Interviewer: How does a small helical protein grip a surface where greasy side chains sit among charged ones? The target is a bacterial (2Fe-2S)-binding protein, and the binder is a 65-residue minibinder.

Target: MPKVTFMPAGHAFEVAAGTTILVSAVQNGLQLRHDCTEAICGTDRVKILIGKKHLSEKTDNEELTLEMMNGGPDDRLACVARVLGDVTVELPE

Starting binder: SLSAEELLDRYYREYERHFPEGARFIAEKHAEVKEAARAGEGREELEELVRKMRRLARAARELHQ

Backbone model:
């Protein structure tokens, strides 16, 4: 099972492949703001520290929203980014 | 007909009605592109931003219908 590590706290969880970063965090009791789950609002933006290639490809809406927010190449929206392999994610504090 | 700047403002306000926190995240980009266009720079960037903001505003409206 893929392992998702959430920084800075360092919490790591094994999740089913295809689980979103958002569901991975929320199911394990972590705090991650999200106003929608369609990659439009941008409130669930996270930074991928390790394993960016182990995530599903960005959706069209995700790319649009991240660009409008001046997001960098390592930013993803947690509600649509699916975990396919080991990844380390920085949560906003 | 409306100018690109006027269209951008209208789409931005439509998005903001649905996602006020999301709108705060993009406000800096919105202001930067408008300033560049006023200075005679970045016309292509302004028009692209209008198209992108239209897409966001449409998506926001559809989620709330």
């Amino acid at each position: 099972m893929p392992k998702v590590t959430f920084m800075p706290a360092g919490h790591a969880f094994e999740v089913a492949a295809g689980t979103t970063i958002l569901v991975s965090a929320v199911q394990n009791g972590l705090q991650l703001r999200h106003d929608c789950t369609e990659a439009i609002c941008g409130t669930d933006r996270v930074k991928i520290l390790i394993g960016k290639k182990h995530l599903s490809e960005k959706t069209d809406n995700e790319e649009l929203t991240l660009e409008m927010m001046n997001g960098g190449p390592d930013d993803r929206l947690a509600c649509v980014a699916r975990v396919l392999g080991d990844v380390t994610v920085e949560l906003p504090e | 007909s409306l100018s690109a700047e006027e269209l951008l403002d209208r789409y931005y306000r439509e998005y903001e009605r649905h996602f006020p926190e999301g709108a705060r995240f993009i406000a800096e980009k919105h202001a930067e592109v408008k300033e560049a266009a006023r200075a005679g720079e970045g016309r292509e960037e302004l028009e692209e931003l209008v198209r992108k903001m239209r897409r966001l505003a449409r998506a926001a409206r559809e989620l709330h219908q």

Designer: Every structure and outcome here is computed, and none comes from an assay. The site combines a target loop carrying I40 and C41 with a helical stretch carrying L64, E67, M68 and M69. The binder meets it mainly with helices 2 and 3. Each design is compared with the template, the best sequence up to that point.

Interviewer: What's the likely effect of G22V, I26Y and R55S together?

Designer: Likely a large loss in binding. In the template, binder G22 grazes target C41 and T43, I26 rests on M68 and M69, and R55 lies against L64. The variant has no reliable docked position. Added bulk on helix 2 may crowd the interface, but the edits can't be judged separately.

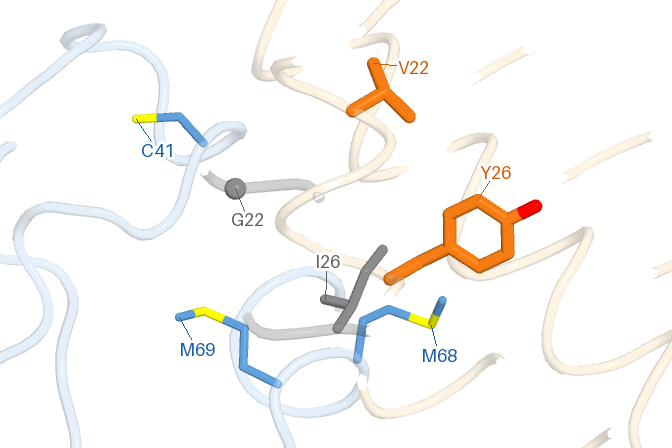
Binder edits I26Y and G22V overlaid on the template's pose near target C41, M68 and M69, with old side chains gray, new ones orange and target residues blue. Each close-up shows one of several predicted models, with close polar atoms joined by dashes; the discussion ignores those that don't recur across predictions.

Interviewer: Is the F25L, H30V, V50A variant predicted to strengthen or weaken binding?

Designer: Predicted to strengthen it, so this becomes the template. On helix 2, leucine keeps phenylalanine's contacts with target T43 and M69 but gives up G42. Binder Y15 also loses its hydrogen bond to the target's C41 backbone. Positions 30 and 50 have no steady target contact before or after. These contacts don't explain the gain, and the credit stays shared.

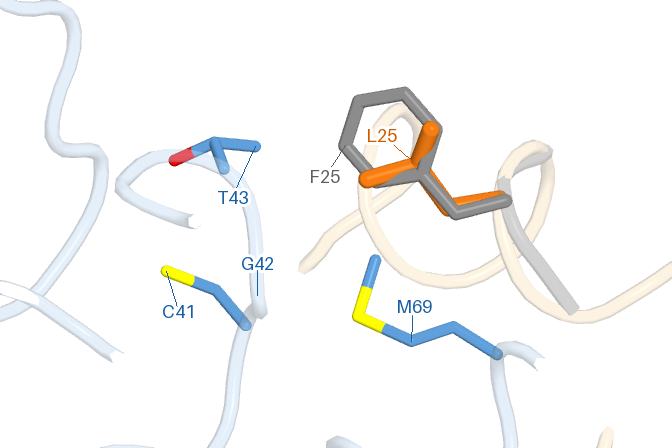
Binder edit F25L beside target C41, G42, T43 and M69.

Interviewer: Does K52Y with L56Y give a gain in affinity?

Designer: No, predicted affinity falls sharply, and the model can't place the binder with confidence. On helix 3, K52 lies along target L64 and M68 and forms a salt bridge with E67, while L56 nestles among I40, L64 and M68. The tyrosines remove that charge and may overfill the space.

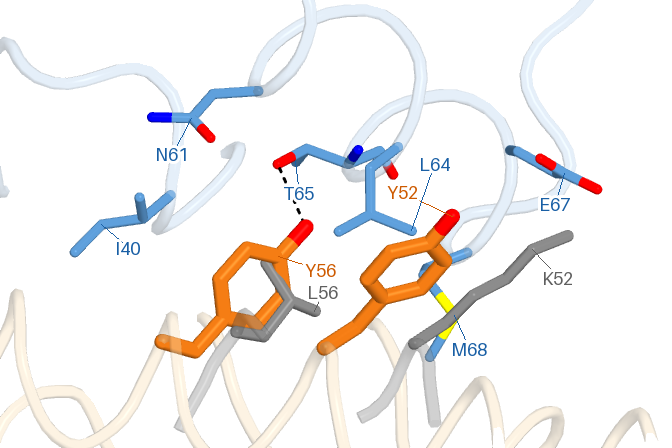
Binder edits L56Y and K52Y among target I40, L64, E67 and M68.

Interviewer: Is G22A, L25P and A59R an improvement or a regression over the template?

Designer: A predicted regression. Binder A22 now presses on target C41, R59 keeps alanine's contact with I40 and adds a hydrogen bond to N61, and E21 gains a salt bridge with R33. However, P25 keeps only M69, losing T43, and binder K52 leaves M68. Proline lacks the backbone NH a helix needs, so distortion may outweigh the new bonds.

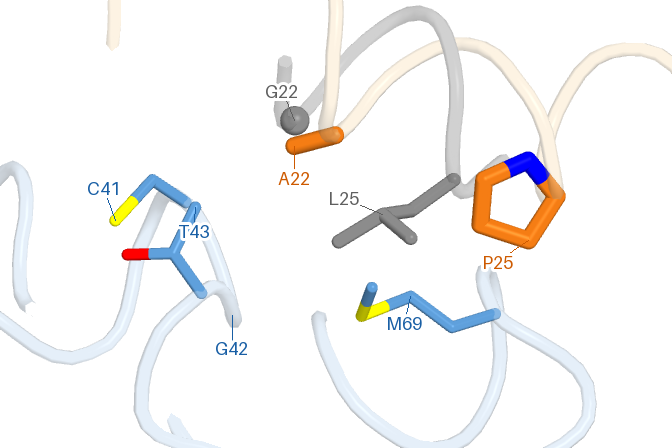
Binder edits L25P and G22A near target C41, T43 and M69.

Interviewer: I only have budget for variants that improve binding. Does I26Y alone qualify?

Designer: It doesn't; predicted binding goes down. Tyrosine keeps isoleucine's contacts with target M68 and M69, adds T65 and hydrogen-bonds to the I40 backbone. Binder F19 and L25 also gain contacts, but E21 leaves target R33 and K52 leaves M68. Perhaps the rigid ring fits only by shifting its neighbours.

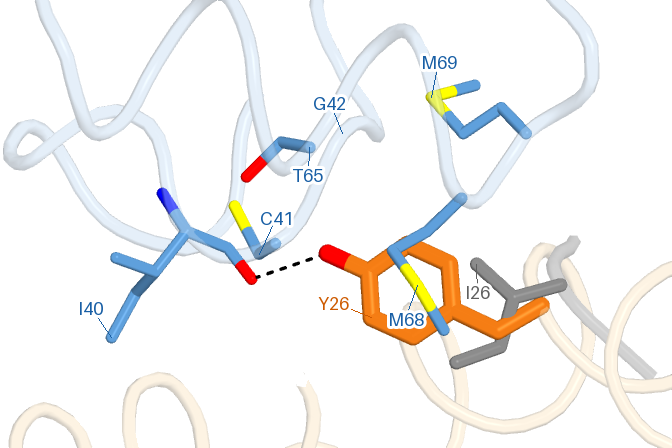
Binder edit I26Y with target I40, T65, M68 and M69.

Interviewer: Tell me plainly whether L25A, I26V and L56V help or harm.

Designer: They harm predicted binding badly, leaving no dependable pose. All three shorten side chains that cover the target's nonpolar patch: L25 at M69, I26 at M68 and M69, and L56 at I40, L64 and M68. Together they probably leave gaps.

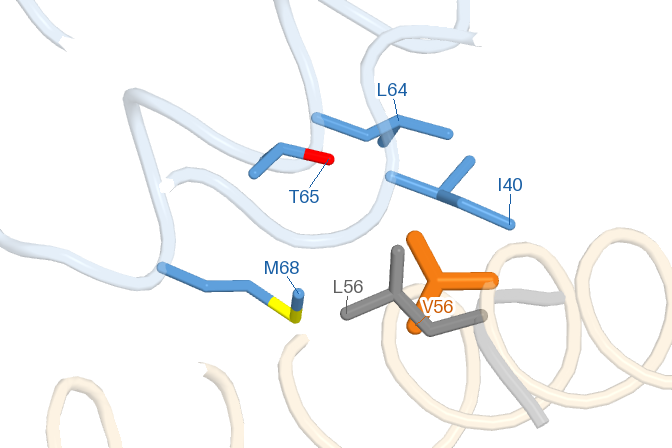
Binder edit L56V facing target I40, L64 and M68.

Interviewer: What's the likely effect of L56Y by itself?

Designer: Likely a large loss. This edit alone is enough to leave the docking uncertain. Leucine bridges target I40 on the loop and L64 and M68 on the helix. I infer that this space is too tight and greasy for a ring tipped with a hydroxyl.

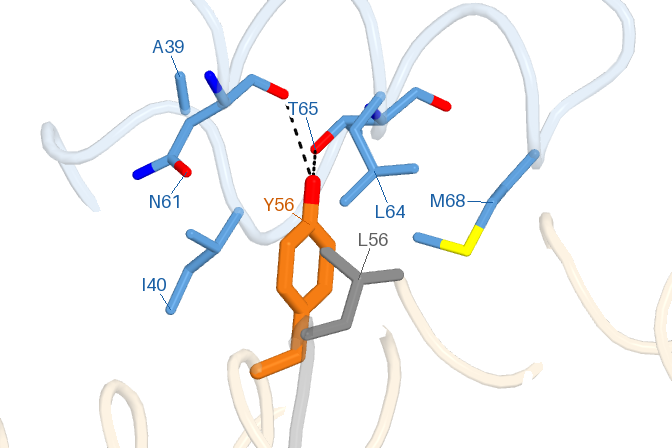
Binder edit L56Y near target I40, N61, L64 and M68.

Interviewer: Are E21Y, R55I and L63V predicted to strengthen or weaken binding?

Designer: Predicted to weaken it. Binder Y21 stays against target R33 and adds T43, I55 still meets L64, V63 still meets E38 and I40, and F19 picks up D35. The contacts don't account for the drop. Losing glutamate's charge beside R33 could matter, as could putting branched isoleucine and valine, weaker helix formers, into helix 3.

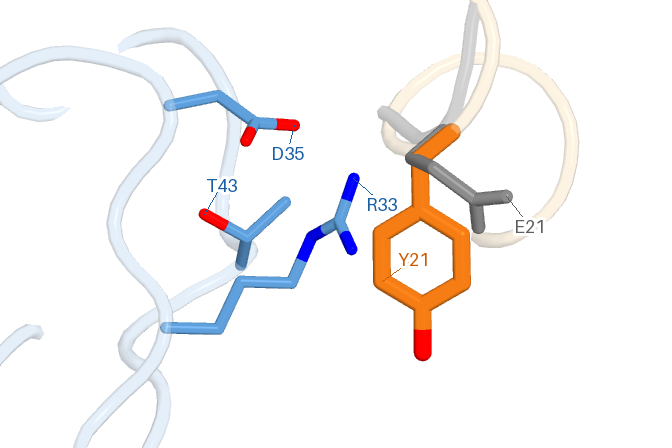
Binder edit E21Y near target R33, D35 and T43.

Interviewer: Is I26W with K52M a gain-of-affinity pair?

Designer: No, predicted affinity drops steeply, with no trustworthy pose. Tryptophan may be too large for isoleucine's place against target M68 and M69. Methionine resembles lysine's greasy stem but cannot form its salt bridge with target E67. Either edit could be responsible.

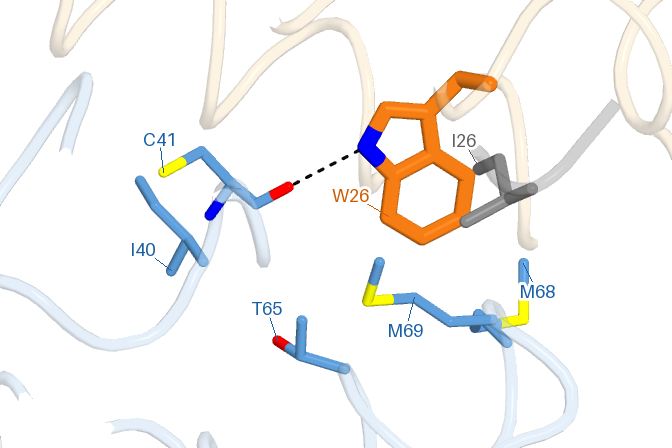
Binder edit I26W near target I40, T65, M68 and M69.

Interviewer: Against the template, is G22A with A59P an improvement or a regression?

Designer: A large predicted regression, with no settled binding mode. Alanine adds bulk where glycine skims target C41 and T43, and proline enters helix 3 where A59 touches I40. An earlier design with G22A still docks, so I suspect the proline more, though it isn't isolated.

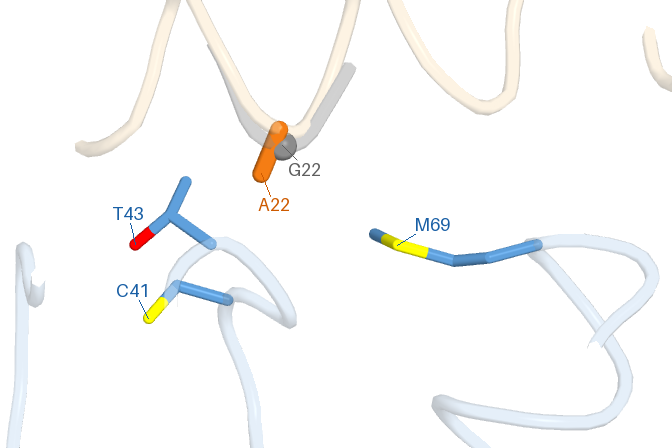
Binder edit G22A beside target C41, T43 and M69.

Interviewer: Does E48R earn a place in my budget?

Designer: It doesn't; predicted binding is flat. Neither side chain at this helix 3 position touches the target steadily, which probably explains why reversing the charge matters little. Binder K52 and L56 lose contact with target M68 without evident cost. The template stays.

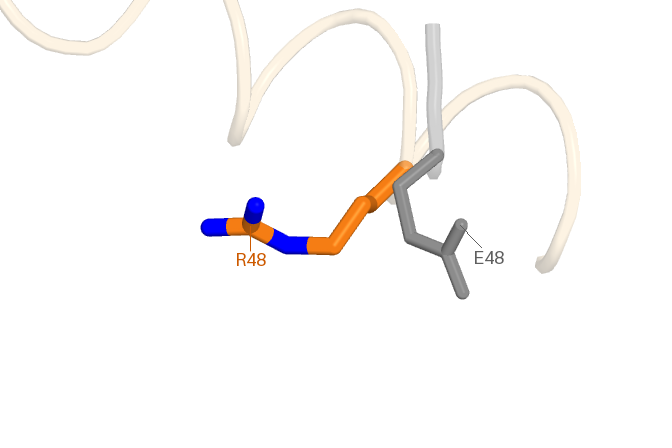
Binder edit E48R, with no target residue close enough to draw.

Interviewer: Plainly, do A59P and A60V help or harm?

Designer: They do severe harm in the prediction, and the binder finds no convincing position. Binder A59 rests on target I40, and A60 only brushes it. Proline may kink helix 3 while valine crowds that spot. Both designs containing A59P lose their pose, though each carries another edit.

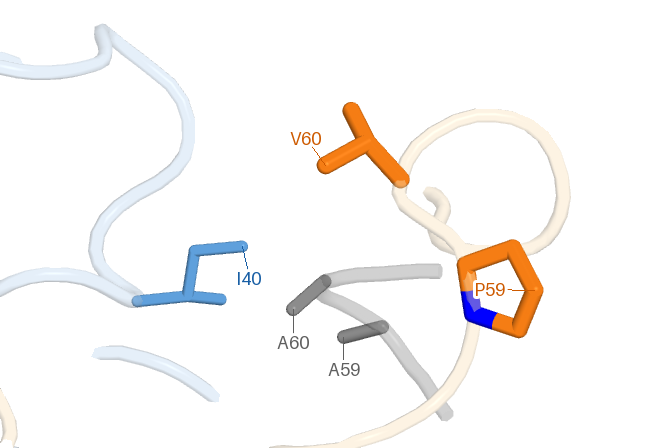
Binder edits A60V and A59P overlaid on the template's pose beside target I40.

Interviewer: What's the likely effect of I26M?

Designer: Likely a gain in binding, and it joins the template. Methionine keeps isoleucine's contacts with target M68 and M69 and extends to T65. Binder E32 gains a hydrogen bond to target N70, while K52 slips off M68. Tyrosine also reaches T65 and fares worse, so reach alone is insufficient. A slim, flexible chain probably settles where a ring struggles.

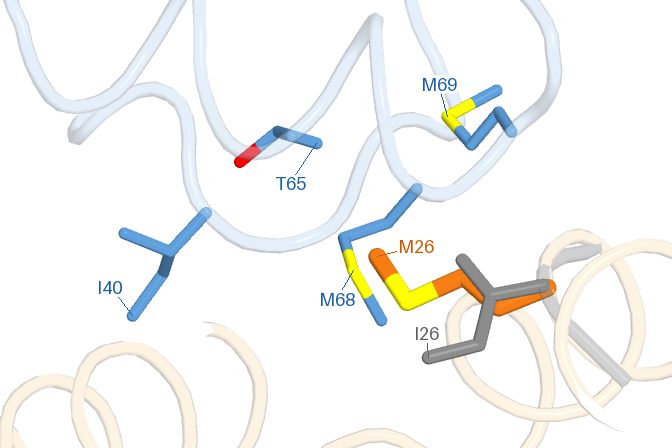
Binder edit I26M with target I40, T65, M68 and M69.

Interviewer: Are L49V and A59L predicted to strengthen or weaken binding?

Designer: Predicted to strengthen it, and both carry forward. On helix 3, the smaller V49 still touches target M68, the larger L59 still touches I40, and binder K52 regains M68. Leucine plausibly buries more of I40 than alanine can, but neither edit is tested alone.

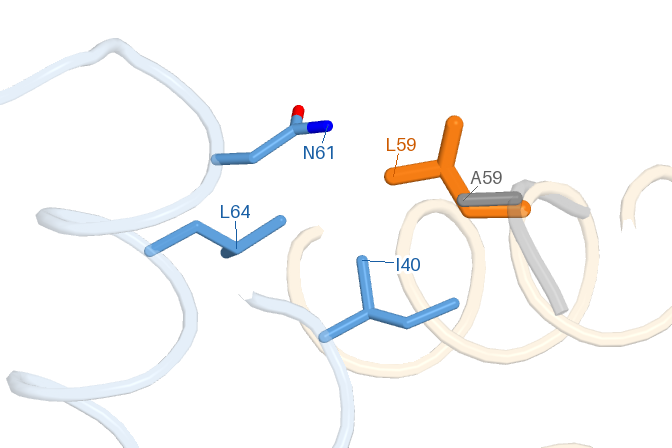
Binder edit A59L near target I40, N61 and L64.

Interviewer: Do F19K, L56W and L63F raise affinity?

Designer: No, they greatly reduce predicted affinity, and the docking becomes unreliable. All three binder positions border target I40. Lysine puts a charge where the loop residue F19 covers target C36, I40 and C41, while the rings at 56 and 63 add bulk. Tryptophan at 56 is a natural suspect, given tyrosine's result there.

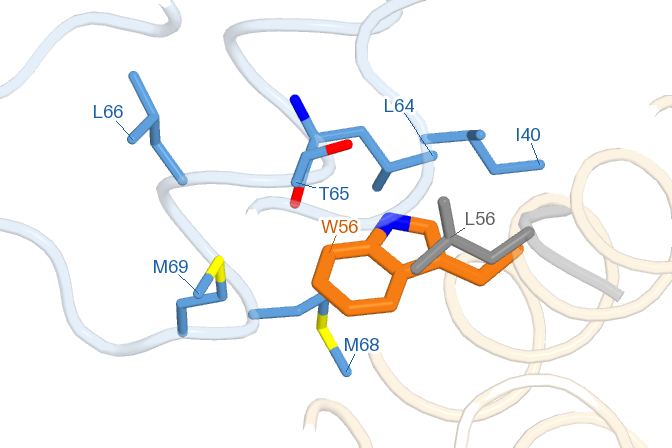
Binder edit L56W among target I40, L64, T65 and M68.

Interviewer: Is E41R an improvement or a regression?

Designer: Neither; it is predicted to perform on par, so the template stands. Binder position 41 sits in a loop and makes no lasting target contact as either glutamate or arginine. Its charge seems to matter little.

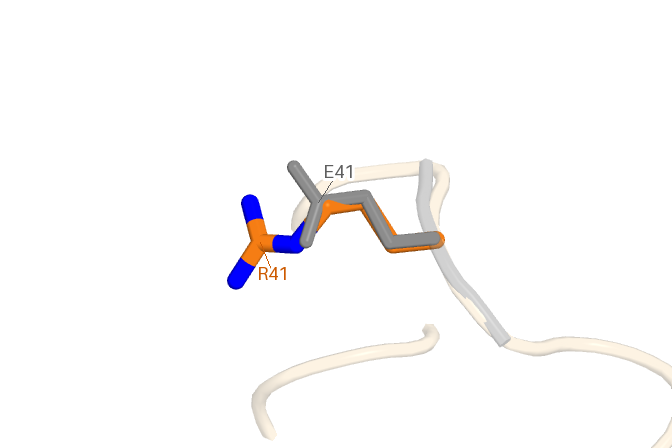
Binder edit E41R, with no target residue near enough to show.

Interviewer: On the same budget, does K52E with R55W and L56I qualify?

Designer: It doesn't; predicted binding goes far down, with no credible pose. Glutamate replaces the lysine paired with target E67, so like charges would face each other. Tryptophan adds bulk where R55 meets target L64, and isoleucine moves the branch point of the closely surrounded L56. Their separate costs are unknown.

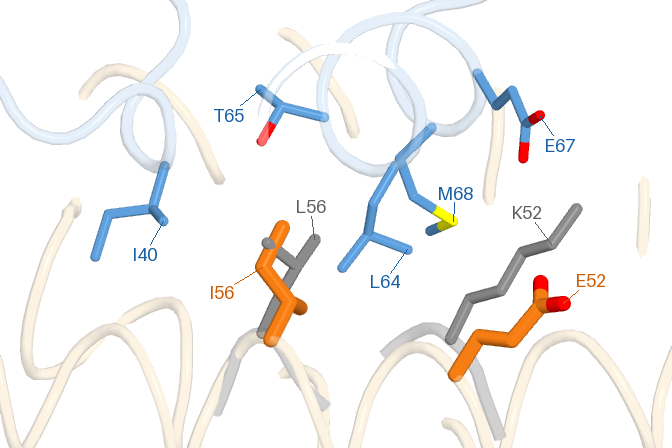
Binder edits K52E and L56I overlaid on the template's pose near target I40, L64, E67 and M68.

Interviewer: Tell me plainly whether Y15E helps or harms.

Designer: It harms predicted binding. From helix 1, tyrosine hydrogen-bonds to the backbone of target I40, whereas glutamate only grazes I40 and C41. Binder E21 also loses target T43, and M26 loses T65. A shorter side chain with no hydroxyl to donate probably leaves this edge looser.

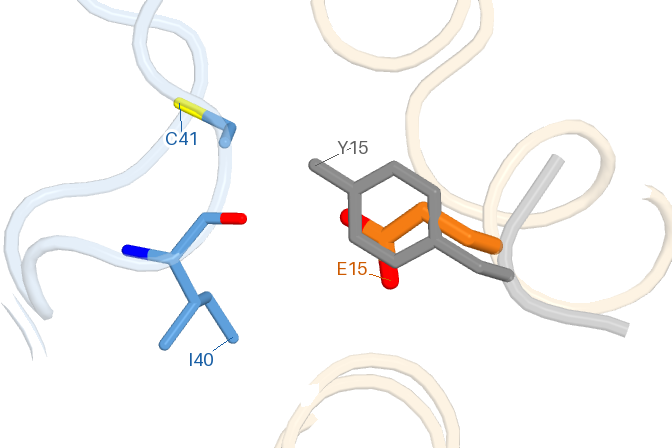
Binder edit Y15E beside target I40 and C41.

Interviewer: What's the likely effect of F19Y, K29E and L56R?

Designer: Likely a large loss, with no pose to rely on. Tyrosine adds a hydroxyl where F19 covers target C36, I40 and C41, and glutamate reverses the charge where K29 meets M68 and N70. Arginine at 56 would bury a charge among target I40, L64 and M68, a plausible but unisolated cause.

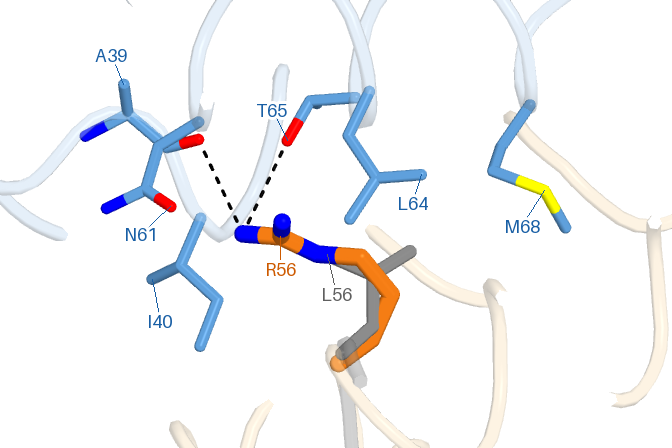
Binder edit L56R near target I40, N61, L64 and M68.

Interviewer: Which design comes out best overall?

Designer: The template carrying F25L, H30V, V50A, I26M, L49V and A59L. Its predicted binding is far better than the start's, and its interface is modelled with confidence.

Final binder: SLSAEELLDRYYREYERHFPEGARLMAEKVAEVKEAARAGEGREELEEVARKMRRLARLARELHQ

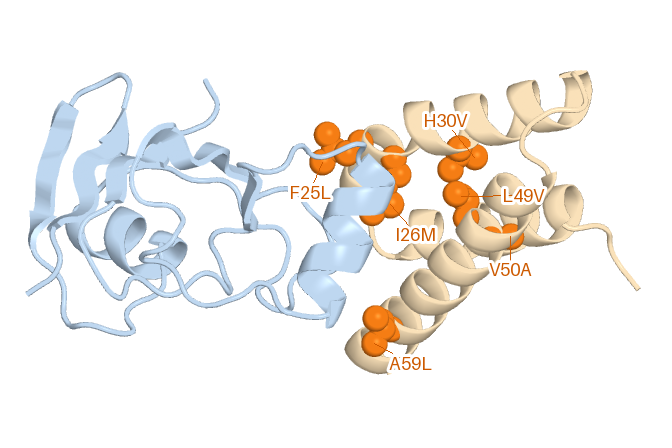
The final complex, with the target pale blue, the binder pale orange and side chains that differ from the start as orange spheres.

Interviewer: So what does this target want from a binder?

Designer: The predictions favor close, nonpolar coverage of target I40, L64, M68 and M69. Binder L56 is central: every design replacing it loses its pose, though only tyrosine is tested alone. Position 26 favors flexible methionine over isoleucine or tyrosine. Leucine at 25 and 59 and valine at 49 suit the patch, with credit shared among accompanying edits, while F19 and L63 also flank target I40.

Around that core, the predictions favor keeping binder Y15 for its hydrogen bond to the target's I40 backbone and, less directly, K52 for its salt bridge with E67. Charge reversals at binder 41 and 48 make little difference. They argue against rings at 26 or 56, and more tentatively against enlarging G22, shrinking several core side chains together, burying charge or putting proline in the contact helices. An extra hydrogen bond is no guarantee of better predicted binding.